User: What surface does this nanobody cover on its target, a molybdopterin cofactor biosynthesis MoaD-related C-terminal domain-containing protein from Chloroflexota?

Target: MAEPVHREWIQRGIPLKLFRDYLIDLGGSLAADGDVEGPGWQAHLERVEDFQIGSVRVGQVHVEIEGQSETLDALLSQLEKKLLRAGA

Starting nanobody: DVQLVESGGGLVQPGGSLRLSCAASGRTSSIRVMGWFRQAPGKEREFVVAISLLGGTYDAVSLEGRFTISRDNAKNTVYLQINSLRPEDTAVYYCASGRRLRLSRVRNPEVYDYWGQGTLVTVSS

This is the structural model for those sequences.
């Protein structure tokens, strides 16, 4: 088996609970302490300080996902489609 | 809760090798990452290496690949293989486990929830 890879980024414009729901829709299950795990992948989500442009505040979620490269590529492709529909 | 017991420490000669073990018991299904730290006298606790539930490994670049972690899921045990031992490797080695996947901060002891009592490694000078 190829060694798992780790991807991380800050996602703007989406509440943590909605982002987590998207991961669950894509095959994840809620694990202890709020992490999400799916077939061949695991994710950790953490709300971080809002991004601010003038008087407008935008929510931010720190996302960490680990899994096989091919699995993550497929997962993140589908996640991107959900985020586009949500205007993120 | 998770209990961690390290073993395998002892006195070794420079250039030698040593294999440490960390056996986990209790709520082992909650473990997402396991790591090794060390603390030499008068120094802060230092990250050595970690392994995730999926088998991803994360090491301290400054240790030049001399430290290799592996995992035996059937025994709920992780191992630390230490090669080319130097007197500077003398320390108490600690096993730790975390309940959440916080790989970006895996070097920070704050992200680990449970700790072993430590096993002493002494490398003669």
């Amino acid at each position: 088996m190829a060694e798992p890879v780790h991807r991380e980024w800050i996602q703007r414009g989406i509440p943590l609970k909605l982002f987590r729901d998207y991961l669950i829709d894509l095959g994840g299950s809620l694990a202890a302490d709020g992490d999400v795990e799916g077939p061949g992948w695991q994710a950790h989500l953490e709300r971080v300080e809002d991004f601010q442009i003038g008087s407008v505040r935008v929510g931010q979620v720190h996302v960490e996902i680990e899994g096989q490269s091919e699995t993550l590529d497929a997962l993140l492709s589908q996640l991107e489609k959900k985020l586009l529909r949500a205007g993120a | 809760d998770v209990q961690l017991v390290e073993s395998g420490g002892g006195l070794v000669q420079p250039g030698g090798s040593l294999r440490l073990s960390c056996a986990a018991s209790g709520r082992t299904s909650s473990i997402r990452v396991m790591g090794w730290f060390r603390q030499a006298p008068g120094k802060e606790r230092e990250f050595v290496v970690a392994i995730s539930l999926l088998g991803g490994t994360y090491d301290a670049v400054s240790l030049e690949g001399r430290f290799t972690i592996s995992r035996d899921n059937a025994k709920n045990t992780v191992y630390l293989q230490i090669n080319s031992l130097r007197p500077e490797d003398t320390a108490v080695y600690y096993c730790a486990s975390g309940r959440r996947l916080r790989l970006s901060r895996v070097r920070n002891p704050e992200v680990y929830d449970y700790w072993g009592q430590g096993t002493l490694v002494t490398v003669s000078s």

Reply: It covers a face of beta strands and nearby loops, rich in aspartate and glutamate, mainly using CDR2 and CDR3. Numbering is sequential along each chain. All structures and binding effects here come from calculation rather than experiment. Each trial edits the nanobody and is compared with the baseline, the best design so far.

User: What does p.Gly55Arg do in CDR2?

Reply: The predicted effect is strongly negative. Gly55 only grazes target Glu3 and Pro4, and with arginine no reliable pose emerges. The loop may need glycine's small size or flexibility.

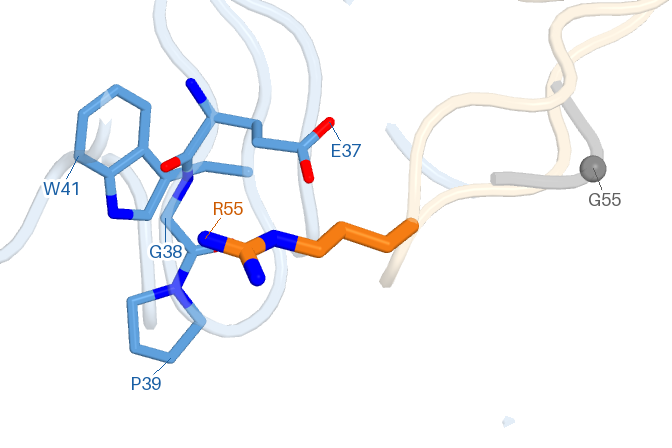
Binder p.Gly55Arg overlaid on the baseline pose near target Glu37 and Trp41, with old side chains gray, new orange and target residues blue. Dashes in these pictures mark polar contacts in a single prediction; a bond that most other predictions lack is treated as absent in the text.

User: And p.Ser104Lys in CDR3?

Reply: The calculation strongly disfavors it. Ser104 hydrogen-bonds to target Glu64 through both backbone and side chain; the lysine variant has no dependable pose. A complementary charge apparently cannot replace that compact fit.

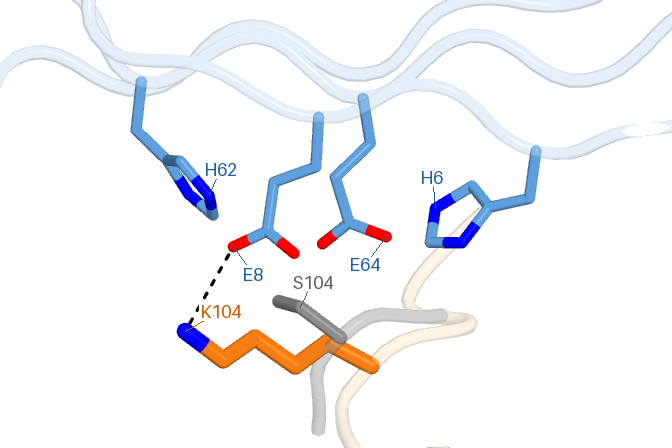
Binder p.Ser104Lys with target His6, Glu8, His62 and Glu64.

User: Next door, p.Arg105Gln?

Reply: It is predicted to bind far worse. Arg105's salt bridge to target Glu46 goes, and glutamine finds no lasting partner. Binder Arg102 takes over the bridge and Ser104 hydrogen-bonds to target Glu8, so contacts alone leave the drop unexplained.

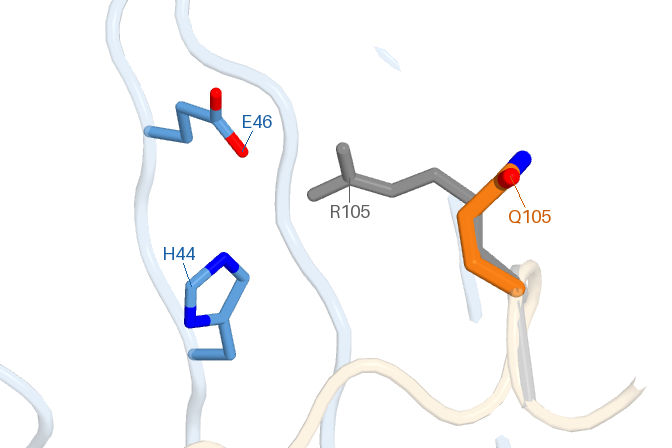
Binder p.Arg105Gln with target His44 and Glu46.

User: How about p.Arg100Met, also in CDR3?

Reply: The predicted effect is positive, making this the baseline. Arg100 lies against target Asp33, Asp35 and His44 without a salt bridge; methionine keeps the Asp33 and His44 contacts. It may spare the cost of partly burying an unpaired charge.

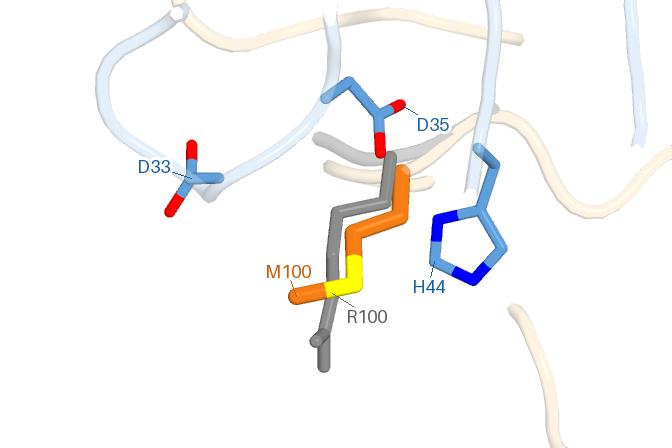
Binder p.Arg100Met with target Asp33, Asp35 and His44.

User: What follows from p.Leu101Ile?

Reply: It is predicted to bind worse. The backbone hydrogen bond to target Asp35 survives, but packing moves from target Gln42 and Ala43 to Asp35 and Gln42. Binder Arg99 and Met100 also lose packing, perhaps because branching near the backbone disturbs the loop.

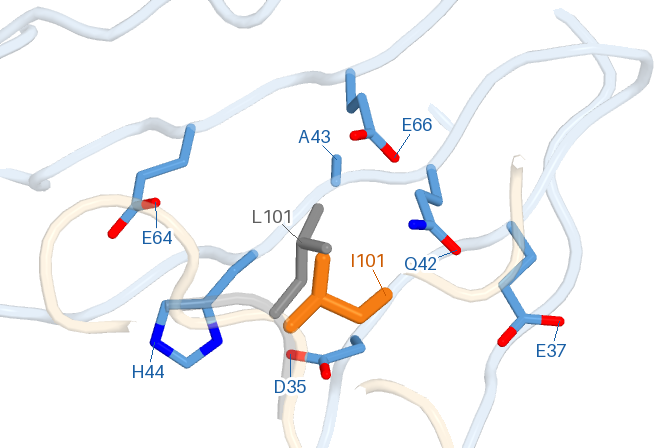
Binder p.Leu101Ile with target Asp35, Gln42 and Ala43.

User: Back in CDR2, p.Leu54Asp?

Reply: This is heavily disfavored by the calculation. Leu54 rests against target Trp41, Gln42 and Glu66, whereas aspartate yields no reliable pose. It probably sacrifices hydrophobic packing while bringing negative charge near Glu66.

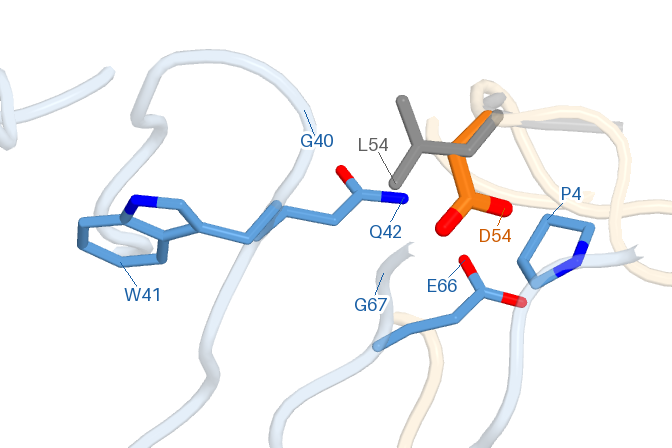
Binder p.Leu54Asp overlaid on the baseline pose, with target Trp41, Gln42 and Glu66.

User: What about p.Arg32Phe in CDR1?

Reply: Predicted binding is much worse. Arg32 forms a salt bridge with target Glu37, while phenylalanine only leans on target Gln42, seemingly a poor exchange.

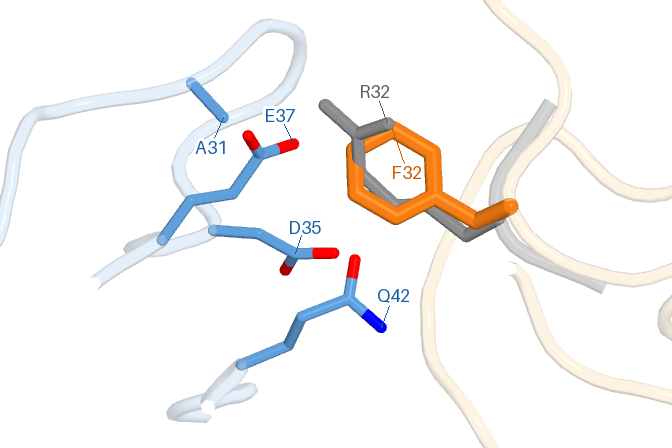
Binder p.Arg32Phe with target Glu37 and Gln42.

User: And p.Arg102Tyr in CDR3?

Reply: The predicted effect is negative. Both side chains contact target His44, and binder Met100 even gains packing on target Asp35. Contacts don't explain this, though losing positive charge near target Glu46 could matter.

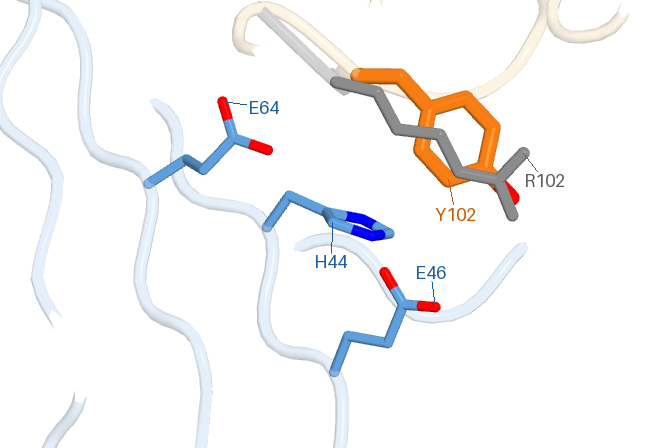
Binder p.Arg102Tyr with target His44, Glu46 and Glu64.

User: Suppose p.Arg32Gly comes with p.Arg105Tyr?

Reply: The pair is predicted to bind far worse. Both arginines, which bridge to target Glu37 and Glu46 respectively, are gone, and no trustworthy pose remains. Neither edit's share can be separated.

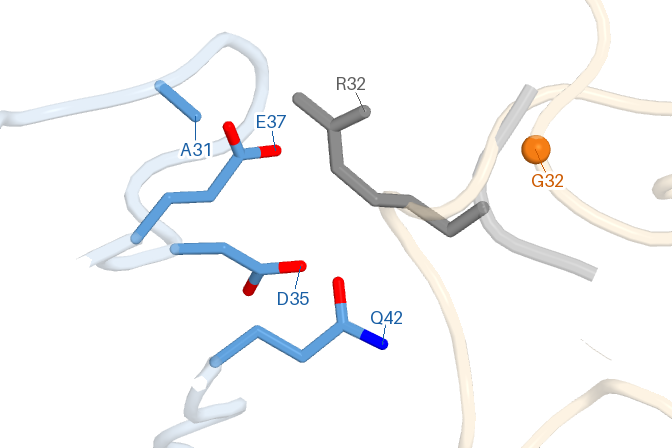
Binder p.Arg32Gly with target Asp35, Glu37 and Gln42.

User: What of p.Leu103Phe with p.Ser104Tyr?

Reply: The calculation strongly disfavors them. Leu103 packs against target His6 and Glu66, and both original residues hydrogen-bond to target Glu64. The variant has no reliable pose, possibly because two rings crowd this close approach.

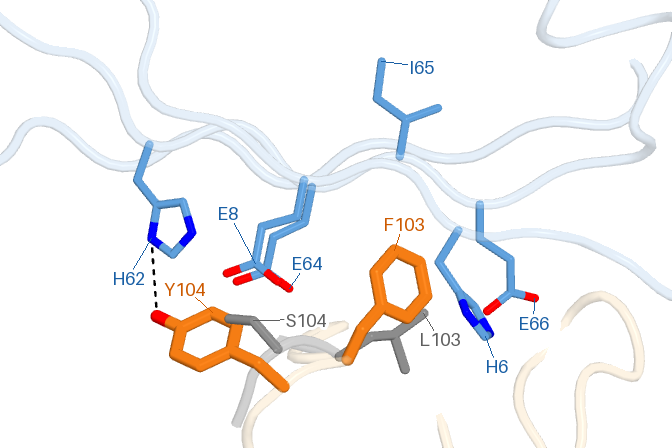
Binder p.Leu103Phe and p.Ser104Tyr with target His6, Glu64 and Glu66.

User: And p.Leu54Ile with p.Gly56Glu?

Reply: Their predicted effect is strongly negative. Leu54's packing and Gly56's faint contact with target Glu3, Pro4 and Glu66 give way to an uncertain pose. Altered shape, charge repulsion or both could be responsible.

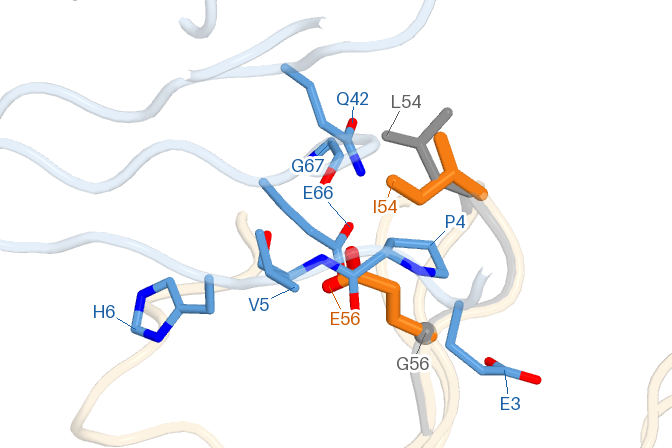
Binder p.Leu54Ile and p.Gly56Glu overlaid on the baseline pose, with target Glu3, Pro4, Gln42 and Glu66.

User: How does p.Met100Asn with p.Leu101His fare?

Reply: The pair is favored by the calculation and becomes the baseline. Asn100 gives up methionine's contact with target His44 but hydrogen-bonds to target Asp33. His101 keeps the backbone bond to target Asp35, packs against Asp35, Glu37 and Gln42 rather than Gln42 and Ala43, and hydrogen-bonds to Glu37.

Binder Leu54 loses target Glu66, and binder Arg105 loses its bridge to target Glu46. Hydrogen-bond donors plausibly suit these carboxylates enough to compensate, though the credit belongs to the pair.

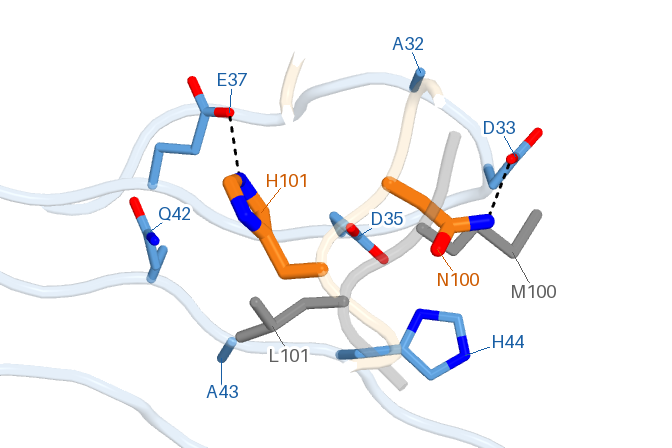
Binder p.Met100Asn and p.Leu101His with target Asp33, Asp35, Glu37 and Gln42.

User: From there, p.Leu103Tyr?

Reply: It is predicted to bind much worse. Tyrosine keeps leucine's contacts and adds a hydrogen bond to target Gln42, but binder Asn100 lets go of target Asp33 and Arg99 stops packing there. The larger ring may displace the loop.

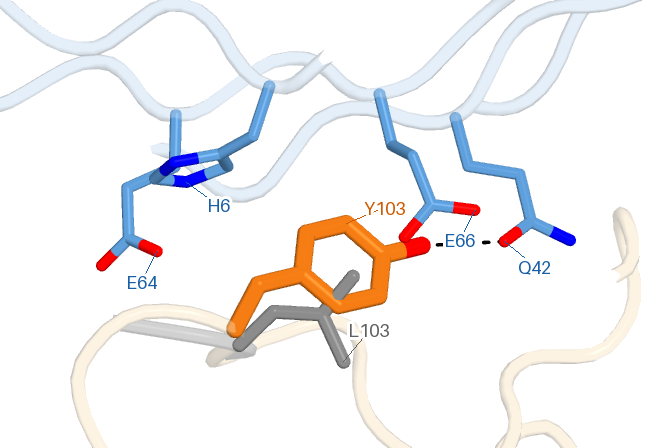
Binder p.Leu103Tyr with target His6, Gln42, Glu64 and Glu66.

User: What does p.Leu54Val do?

Reply: Its predicted effect is strongly negative. Valine keeps target Gln42 and touches Pro4 and Glu66, but loses Trp41, while binder Arg99 and Asn100 lose packing on target Asp33. Leucine's reach and shape seem to matter beyond hydrophobicity.

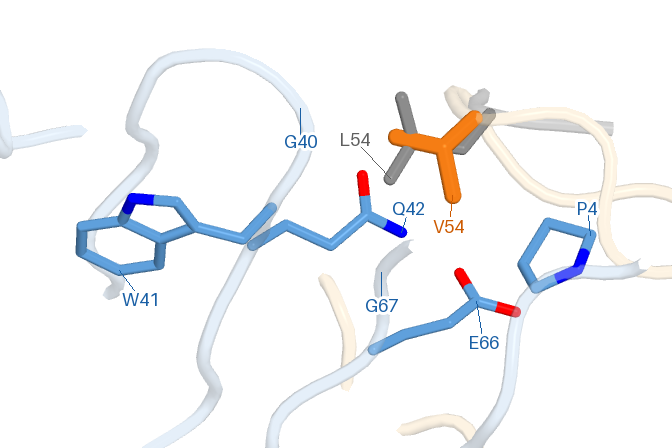
Binder p.Leu54Val with target Pro4, Trp41, Gln42 and Glu66.

User: And p.His101Phe?

Reply: The calculation heavily disfavors it. Phenylalanine keeps the backbone bond to target Asp35 but abandons Glu37, lying against target Gln42, Ala43, His44 and Glu66. Binder Arg102 also loses the baseline's salt bridge to target Glu46. Histidine's polar ring probably supplies what extra packing cannot.

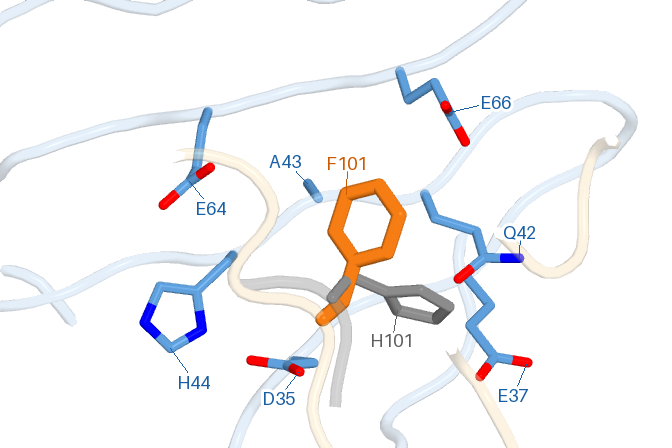
Binder p.His101Phe with target Glu37, Gln42, His44 and Glu66.

User: What if p.His101Phe accompanies p.Leu103Met?

Reply: Together they are predicted to bind far worse. Phe101 loses target Glu37 and the backbone bond to Asp35, while Met103 shifts packing from target Glu66 to Glu64. Binder Arg99 and Arg102 lose their salt bridges. Phenylalanine alone is already strongly disfavored, so methionine's own effect is unclear.

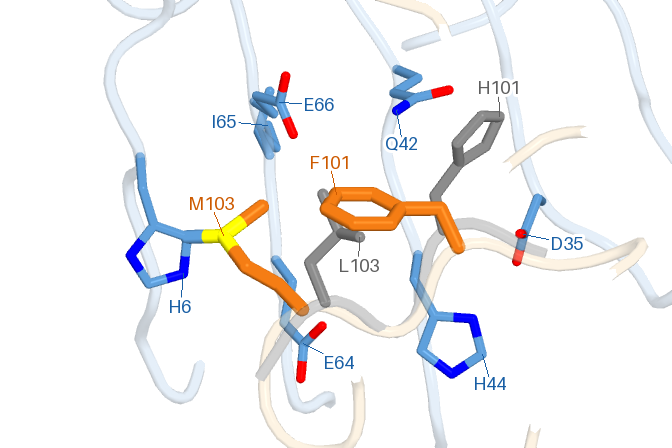
Binder p.His101Phe and p.Leu103Met with target His6, Asp35, Gln42 and Glu64.

User: How about p.Leu54Asn with p.Gly55Val?

Reply: The predicted effect is sharply negative. The pose shifts: Asn54 trades leucine's packing for hydrogen bonds to the target backbone at Gly38, Gly40 and Trp41, and Val55 presses against target Pro4 and Trp41. Binder Ser52 and Asn100 lose hydrogen bonds to target Glu66 and Asp33, suggesting that local gains cost contacts elsewhere.

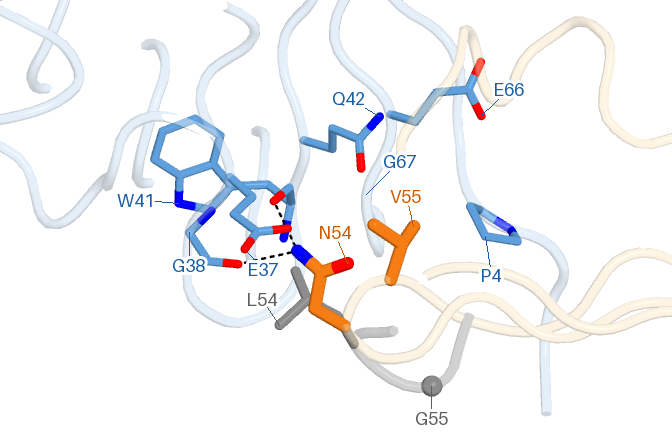
Binder p.Leu54Asn and p.Gly55Val, the old binder overlaid on the new pose, with target Pro4, Gly38 and Trp41.

User: And p.Arg99Tyr with p.Asn100Leu?

Reply: These are strongly disfavored by the calculation. Arg99's salt bridge and Asn100's hydrogen bond to target Asp33 both vanish. Tyrosine touches target Ala32 and leucine has no steady contact, so leaving Asp33 without these partners is the likely cost.

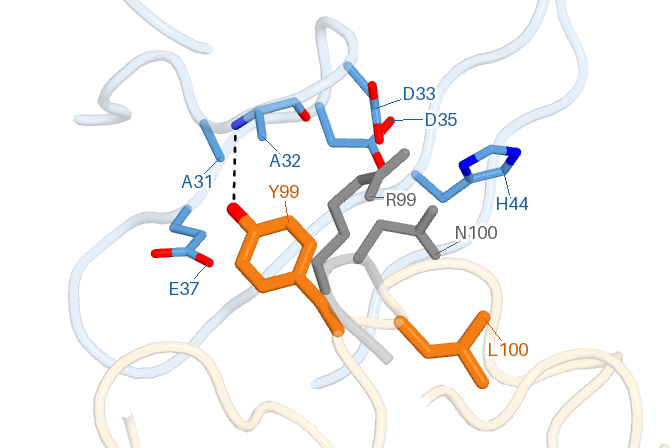
Binder p.Arg99Tyr and p.Asn100Leu with target Ala32, Asp33 and Asp35.

User: Which design comes out best overall?

Reply: The one carrying p.Arg100Asn and p.Leu101His relative to the start. It is predicted to bind far better than the starting nanobody, with a confidently modelled interface.

Final nanobody: DVQLVESGGGLVQPGGSLRLSCAASGRTSSIRVMGWFRQAPGKEREFVVAISLLGGTYDAVSLEGRFTISRDNAKNTVYLQINSLRPEDTAVYYCASGRNHRLSRVRNPEVYDYWGQGTLVTVSS

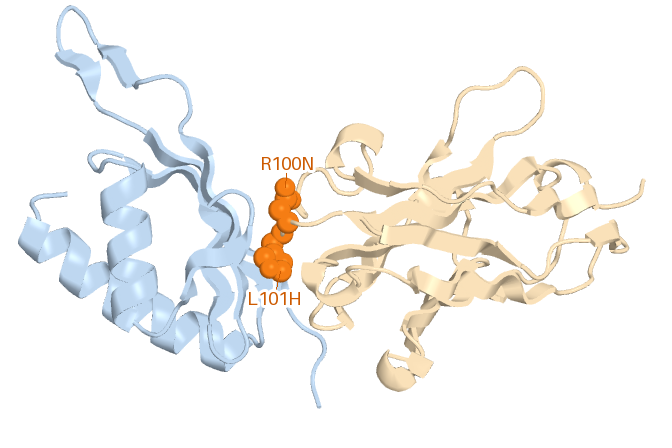
The whole final complex, target pale blue and binder pale orange, with side chains differing from the start as orange spheres.

User: What does this target want from a binder?

Reply: The predictions favor well-placed partners for its acidic side chains. Binder Arg32, Arg99 and Arg102 form salt bridges with target Glu37, Asp33 and Glu46, while the polar pair Asn100 and His101 hydrogen-bonds to Asp33 and Glu37. Small Ser104 and the backbone of Leu103 hold target Glu64, and binder Ser52 and Tyr58, never varied, hydrogen-bond to target Glu66.

For packing, they favor leucine at binder position 54, against target Trp41 and Gln42, and at 103, against target His6 and Glu66. They also favor keeping Gly55, and Arg105, although its bridge is absent from the final model.

They argue against aromatic rings at binder position 103, phenylalanine at 101, acidic or beta-branched replacements at 54, and removing salt-bridging arginines. Positive charge is not a general remedy on this acidic face: arginine at 55 and lysine at 104 are strongly disfavored, and replacing Arg100 with methionine is favored.